Designing a nanobody against a bacterial EVE domain protein

The target is an EVE domain-containing protein from bacteria, and the sequence used may be just one domain of it.

Target sequence: MAFWLVKTEPHVFAIQDFLRMPDRVSGWDGVRNYQARNNLRAMSLGDEVFLYHSNVKERGIVGLATVVREAYPDETALDPGSASFDPRSDRANPRWYQVDLQLVEIFPRVLELGFLKTVPELASMVLLSKAGQRLSVQPVTGEEFRIIRGLG

Starting nanobody: QVQLVESGGGSVQAGGSLRLSCAASGSIFGMNAMGWYRQAPGKQRELVAAISLSGYPIYADFVKGRFTISRDNAKNTVYLQMNSLKPEDTAVYYCKAIIDVDDPLYELEDYWGQGTQVTVSS

This is the structural model for those sequences.
């Protein structure tokens, strides 16, 4: 079992939006960074994924989802009407992939980015690094996962 | 620029109490988490307690209920009430503040105080 973190801007898609979806499942589409795409392709069924709300005042980890469908081509890349359209993509050689995530839990409080920076055992977490600031899909170690679950 | 001013350190006998304060001042765009760390001679700096913006605290295992962290957001100040002090609590205590510094909203910077000495005699 591997562990991951995905970032979303809540005005685009908030963790609460899962509650309005069939079986609380959402496709995680629109990823357009190659490293983030490669991380999506590394996900397996049952992997656990933190959701992180970005680009808001109270930014941080807000809950947990699980992978219910492994990576498959992101059709929004092929749709000229989509905000995520990529004219360089084609169906025979897809550039972009998505997974399906199912909501597991909404945390009772936001585990704020600043608060996570105070926890010494998390100091090496990708989320807290400069590289992780701009990476919307990133790995989490098993130890980091356990520590964060204990904070929730 | 931001300055952290620590106070409340000093010498006490074992079993005594001290209250540390750390006030943040200067051009503060937005306060986030705050905390207390300590460093004894020859040892690495270690977390004592931290408190989130919303007031949620965490404590190192060695605290065992003896210390209480709190904050006053109106004064940009964090406190550490230290009770039942032991000689092994002797260290320099440092305040740390995590501060929002500009756009984009996810950039945070760490600021450290100069430290305040706490000495607990047997």
């Amino acid at each position: 079992m591997a562990f991951w973190l995905v970032k979303t801007e809540p005005h685009v898609f908030a963790i609460q939006d899962f509650l309005r979806m069939p079986d609380r499942v959402s496709g995680w589409d629109g990823v357009r960074n190659y490293q983030a795409r490669n991380n999506l392709r590394a996900m397996s069924l049952g992997d656990e994924v933190f959701l992180y709300h970005s680009n808001v005042k109270e930014r941080g980890i807000v809950g947990l989802a699980t992978v219910v469908r492994e990576a498959y081509p992101d059709e929004t890349a092929l749709d000229p009407g989509s905000a995520s359209f990529d004219p360089r993509s084609d169906r025979a050689n897809p550039r972009w992939y998505q997974v399906d995530l199912q909501l597991v839990e909404i945390f009772p409080r936001v585990l704020e980015l600043g608060f996570l920076k105070t926890v010494p055992e998390l100091a090496s977490m990708v989320l807290l690094s400069k590289a992780g600031q701009r990476l919307s899909v990133q790995p989490v170690t098993g130890e980091e996962f356990r520590i964060i679950r204990g904070l929730g | 620029q931001v300055q952290l001013v620590e106070s409340g350190g000093g010498s006490v006998q074992a079993g005594g109490s001290l209250r540390l304060s750390c006030a943040a001042s200067g051009s503060i765009f937005g306060m986030n988490a705050m905390g207390w760390y300590r460093q004894a001679p020859g040892k690495q700096r270690e977390l004592v307690a931290a408190i989130s913006l919303s007031g949620y605290p965490i404590y190192a295992d060695f605290v065992k209920g003896r210390f209480t962290i709190s904050r006053d957001n109106a004064k940009n100040t964090v406190y550490l009430q230290m009770n039942s002090l032991k000689p092994e609590d002797t260290a320099v205590y440092y305040c740390k503040a995590i501060i929002d510094v500009d756009d984009p909203l996810y950039e945070l910077e760490d600021y450290w105080g100069q430290g305040t000495q706490v000495t607990v005699s047997s």

The target site includes a largely helical stretch from E112 to P120, a neighbouring segment from N55 to R59, and R109 and L151. It mixes hydrophobic surface with charged side chains. Residues are numbered sequentially along each chain, not by an antibody scheme. All structures and binding changes here are computed predictions, not experimental observations.

Each variant is made from the best design so far and compared with it, beginning with the starting nanobody. Every edit is to the binder.

What happens with S52G/Y56D in CDR2?

Result: The pair is predicted to be damaging. Binder S52 and Y56 both rest against target F115, and Y56 also lies against R109. The variant has no reliable placement on the target. Glycine and aspartate probably leave the F115 ring poorly covered, though neither edit can be blamed alone.

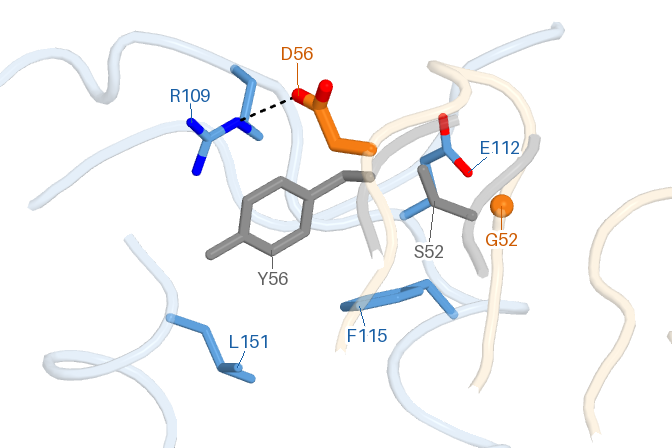
Y56D and S52G near target R109, E112, F115 and L151, with old side chains gray, new ones orange and target residues blue, as in every close-up. Each close-up shows one of several predicted models, with close polar atoms joined by dashes; the discussion ignores those that don't recur across predictions.

How does I98R in CDR3 fare?

Result: It scores far below the best design so far. Binder I98 packs against target K117, whose long hydrocarbon stem suits a nonpolar neighbour. Arginine brings extra length and a positive charge next to that lysine, which may be why no convincing complex emerges.

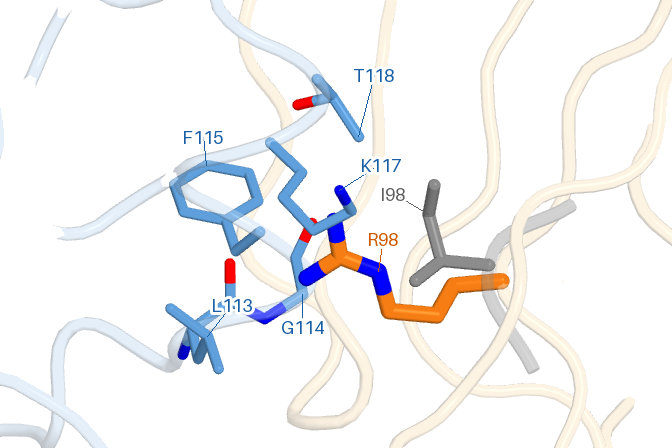
I98R overlaid on the earlier pose, with target L113, G114, F115, K117 and T118.

What about L53V/S54D in CDR2?

Result: These edits are predicted to be very harmful. The backbone of binder L53 hydrogen-bonds to target E112, and S54 grazes the same glutamate. The variant's position is left uncertain. Aspartate may repel E112, and the branched valine may strain the loop.

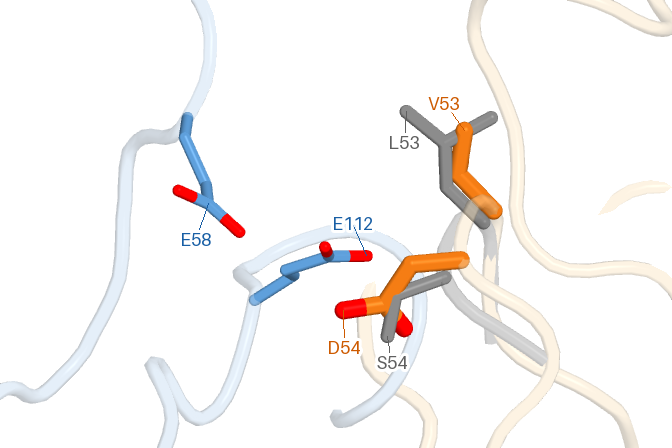
S54D and L53V overlaid on the earlier pose, with target E58 and E112.

What comes of S52N/L105W, in CDR2 and CDR3?

Result: The variant scores far lower. Binder S52 sits against target F115, while L105 touches N55 and V56 and hydrogen-bonds to R59 through its backbone. Both replacements are larger, so crowding is plausible, but there is no dependable structure to show where.

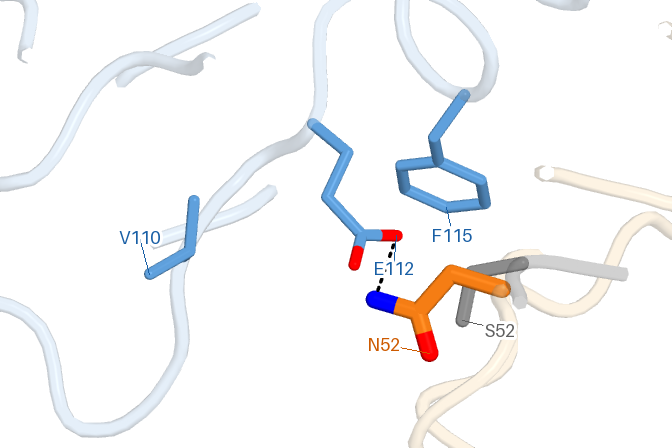
S52N beside target V110, E112 and F115.

And S52L/Y56F in CDR2?

Result: The combination is predicted to be highly damaging. Greater hydrophobicity might seem to suit the binder residues covering target F115, yet the variant finds no settled fit. Leucine may be too long for position 52, or the hydroxyl of Y56 may matter near target R109.

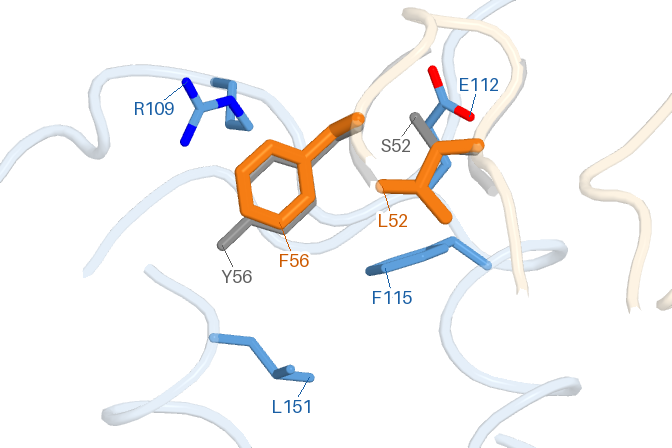
Y56F and S52L overlaid on the earlier pose, with target R109, E112, F115 and L151.

What does S52V/D100Q do, in CDR2 and CDR3?

Result: It is predicted to be tolerated, scoring about the same, and is not carried forward. Binder V52 keeps the contact with target F115 and adds E112, while Q100 only brushes R59, with which D100 forms a salt bridge.

The pose also shifts. Binder A33 moves from target F115 to G114, L53 meets K57, and the S54 backbone bonds to E112. Meanwhile, binder Y37 loses its hydrogen bond to T118 and L47 leaves P120. The gains and losses appear to balance.

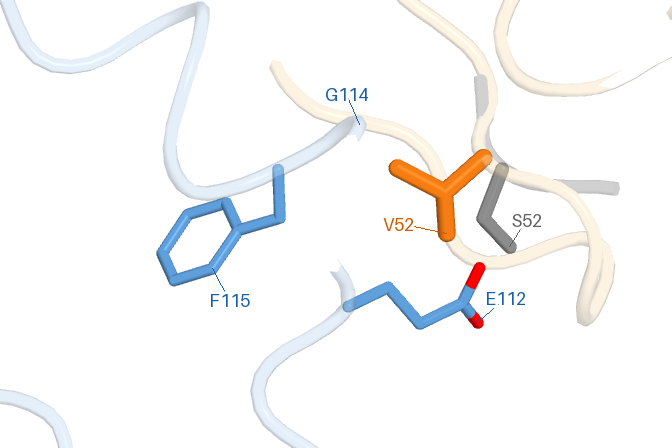
S52V with target E112, G114 and F115, the old binder overlaid on the new pose.

How does L53Y/K96D compare, in CDR2 and CDR3?

Result: It scores well below the best design so far, with no trustworthy pose. Tyrosine adds bulk where the binder backbone meets target E112. Binder K96 only just reaches target K117, and although aspartate might be expected to attract that lysine, no benefit shows in this pairing.

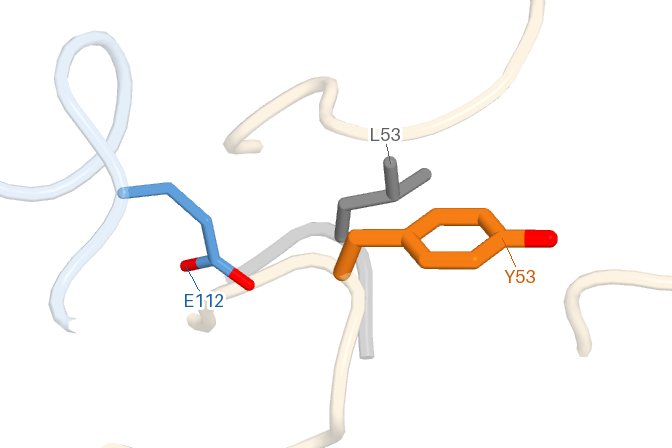
L53Y beside target E112.

What is the effect of D100E/L108Q in CDR3?

Result: The prediction is that it is severely harmful, and the binding geometry becomes unclear. Binder D100 pairs with target R59, and L108 nestles among R59, L113 and K117. Glutamate keeps the charge, whereas glutamine puts a polar group against a leucine and the stems of basic side chains. That makes L108Q the likelier cause, though it is not tested alone.

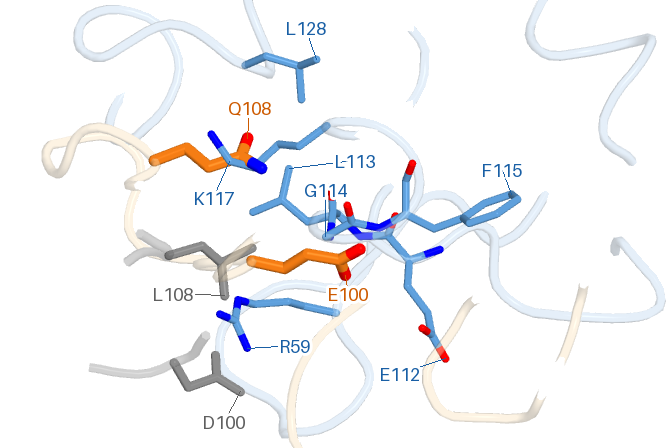
L108Q and D100E overlaid on the earlier pose, with target R59, E112, L113, G114, F115, K117 and L128.

What follows from Y56P/I98L, in CDR2 and CDR3?

Result: This variant falls far below the best design so far and cannot be placed with confidence. Proline removes the binder ring lying on target R109 and F115 and restricts the backbone. Leucine stays hydrophobic beside target K117 but changes shape. Either could spoil the fit.

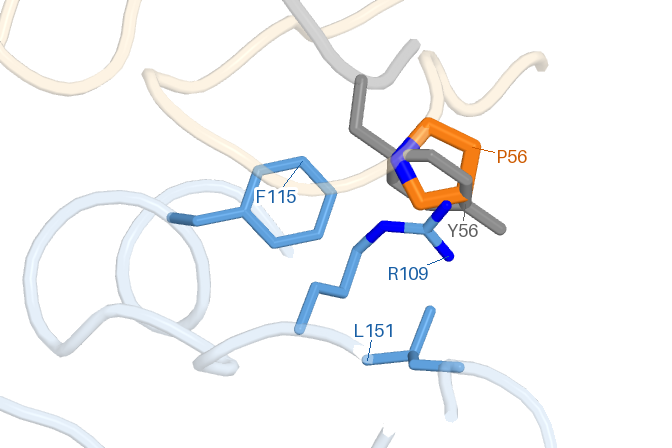
Y56P overlaid on the earlier pose, with target R109, F115 and L151.

What about L108D/D110Y in CDR3?

Result: Together they are predicted to be very damaging, and no clear binding mode remains. Binder L108 gives up its nonpolar contact with target R59, L113 and K117, and the D110 salt bridge to K117 is removed. The nearby positive charges might seem to invite aspartate at 108, but this spot probably needs hydrophobic packing more.

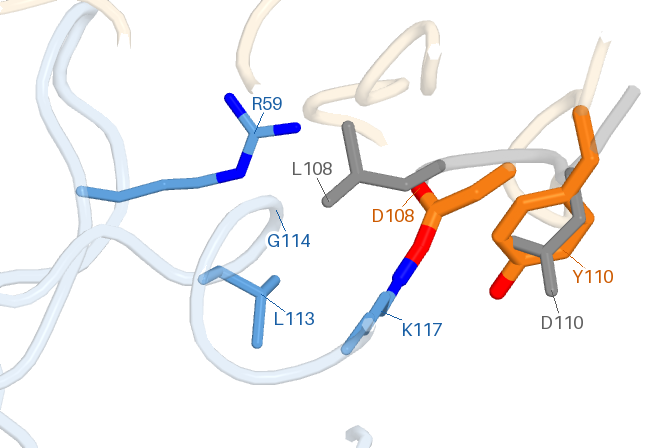
L108D and D110Y with target R59, L113, G114 and K117.

How does M34A in CDR1 fare?

Result: It is predicted to be highly advantageous and becomes the best design so far. Binder M34 has no consistent contact with the target, and A34 only skims T118. Elsewhere, binder Y37 gains packing against target P120 and Y106 against V56, while the salt bridge from D100 to R59 disappears.

Position 34 usually points into a nanobody's core, so shrinking it may let the neighbouring loops settle differently. The benefit appears to be indirect.

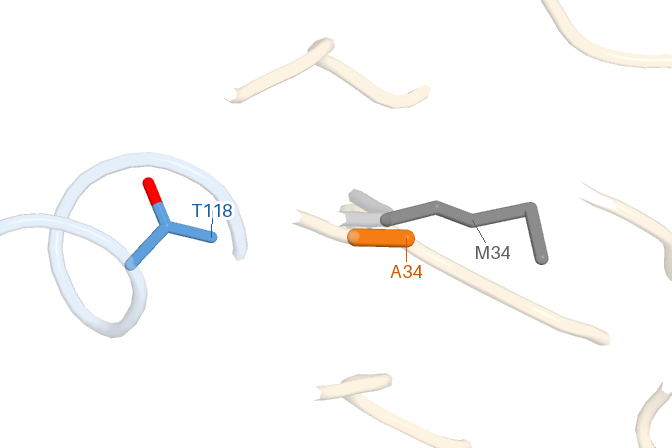
M34A near target T118.

With M34A in place, what does L53G/L105Q do, in CDR2 and CDR3?

Result: The variant scores above the best design so far and replaces it. Binder L53 has only a faint contact with target E112 by this stage, whereas G53 makes a backbone hydrogen bond to it. Glycine's flexibility may let the loop approach more easily.

Neither leucine nor glutamine at binder position 105 holds a steady contact, and binder Y106 loses touch with target N55. The hydrogen bond is a plausible source of the gain, but the edits are not separated.

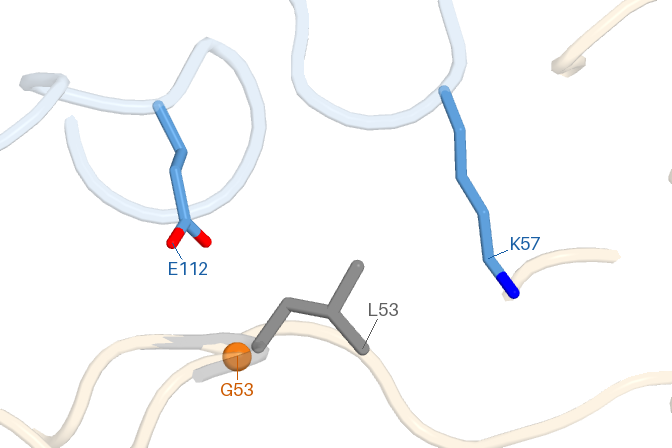
L53G with target K57 and E112.

What happens with A50V in CDR2?

Result: This edit is predicted to be strongly harmful. Binder A50 sets its methyl group against target T118, and with valine no credible complex is found. The space is probably too tight for a branched side chain.

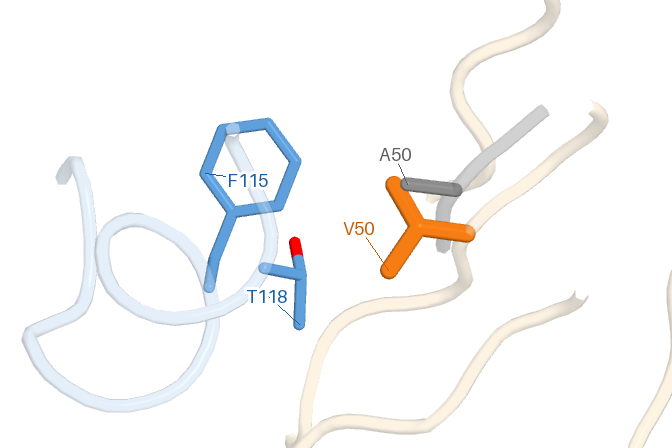
A50V with target F115 and T118.

And I51V in CDR2?

Result: It is predicted to be harmless but no better, so I51 stays. Both residues make only glancing contact with target F115, so trimming a methyl group likely changes little at the interface.

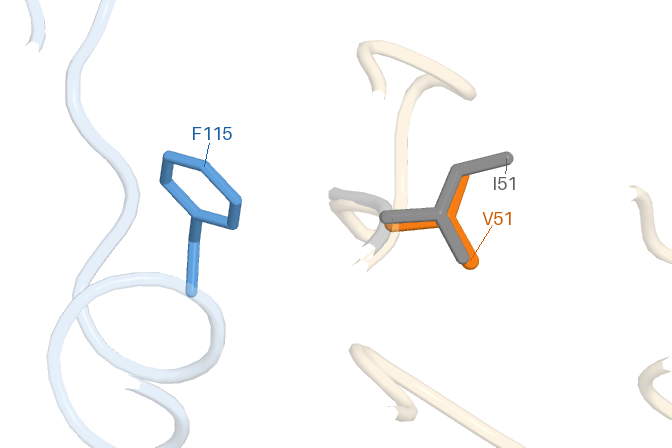
I51V near target F115.

What comes of M31L/D103E, in CDR1 and CDR3?

Result: The pair is predicted to be helpful and is carried forward. Binder position 31 has no lasting target contact before or after. D103 has none either, but the longer E103 just reaches target K57, and binder Y106 regains its contact with N55. Attraction between glutamate and lysine may contribute, though so light a touch does not fully explain the gain or show which edit provides it.

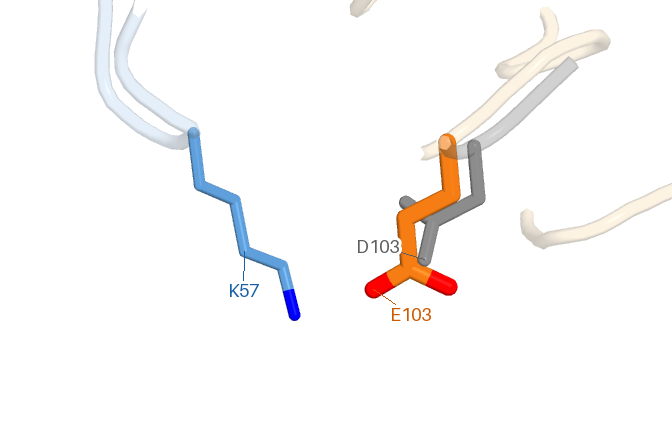
D103E near target K57.

How does I28G/I58L compare, in CDR1 and CDR2?

Result: It scores about level with the best design so far and is not kept. Binder position 28 makes no regular target contact in either form. L58 lies against target F115 and L151 just as I58 does, suggesting that this patch accepts either hydrophobic shape.

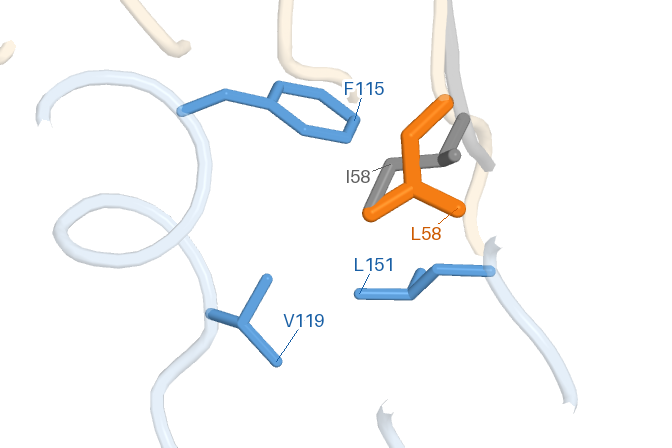
I58L with target F115, V119 and L151.

The best design overall carries M31L/M34A/L53G/D103E/L105Q. It scores far above the starting nanobody, and its interface is predicted with confidence.

Final nanobody: QVQLVESGGGSVQAGGSLRLSCAASGSIFGLNAAGWYRQAPGKQRELVAAISGSGYPIYADFVKGRFTISRDNAKNTVYLQMNSLKPEDTAVYYCKAIIDVDEPQYELEDYWGQGTQVTVSS

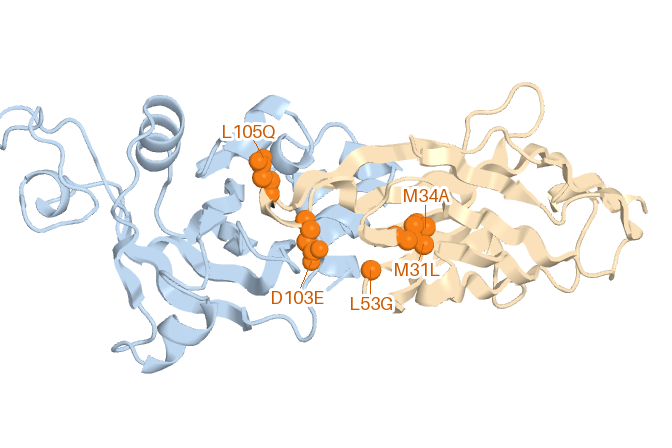
The whole final complex, with the target pale blue, the binder pale orange and the side chains that differ from the start as orange spheres.

What does this target want from a binder? The predictions favor close, mostly nonpolar cover of its helical stretch. Binder S52, Y56 and I58 surround target F115, with a compact residue at 52, tyrosine at 56 and isoleucine or leucine at 58. Small alanines at 33 and 50 fit against target G114 and T118. In the binder framework, Y37 and L47 meet target P120, and Y37 also bonds to the T118 backbone.

In CDR3, the predictions favor hydrophobic I98 and L108 against target K117 and its neighbours, with Y106 spread over N55, V56, K57 and R59. Hydrogen bonds complete the fit, from binder G53 and S54 to target E112, from K96 to the K117 backbone, and from the Y106 backbone to R59. The starting salt bridges from D100 and D110 are not among the final contacts, and the clearest gain comes from alanine at 34, which hardly meets the target.

The edits most clearly to avoid are valine at binder position 50 and arginine at 98. On the weaker evidence of paired edits, the predictions also disfavor replacing Y56, putting a polar residue at 108, adding bulk at 53 or placing an acid at 54 beside target E112.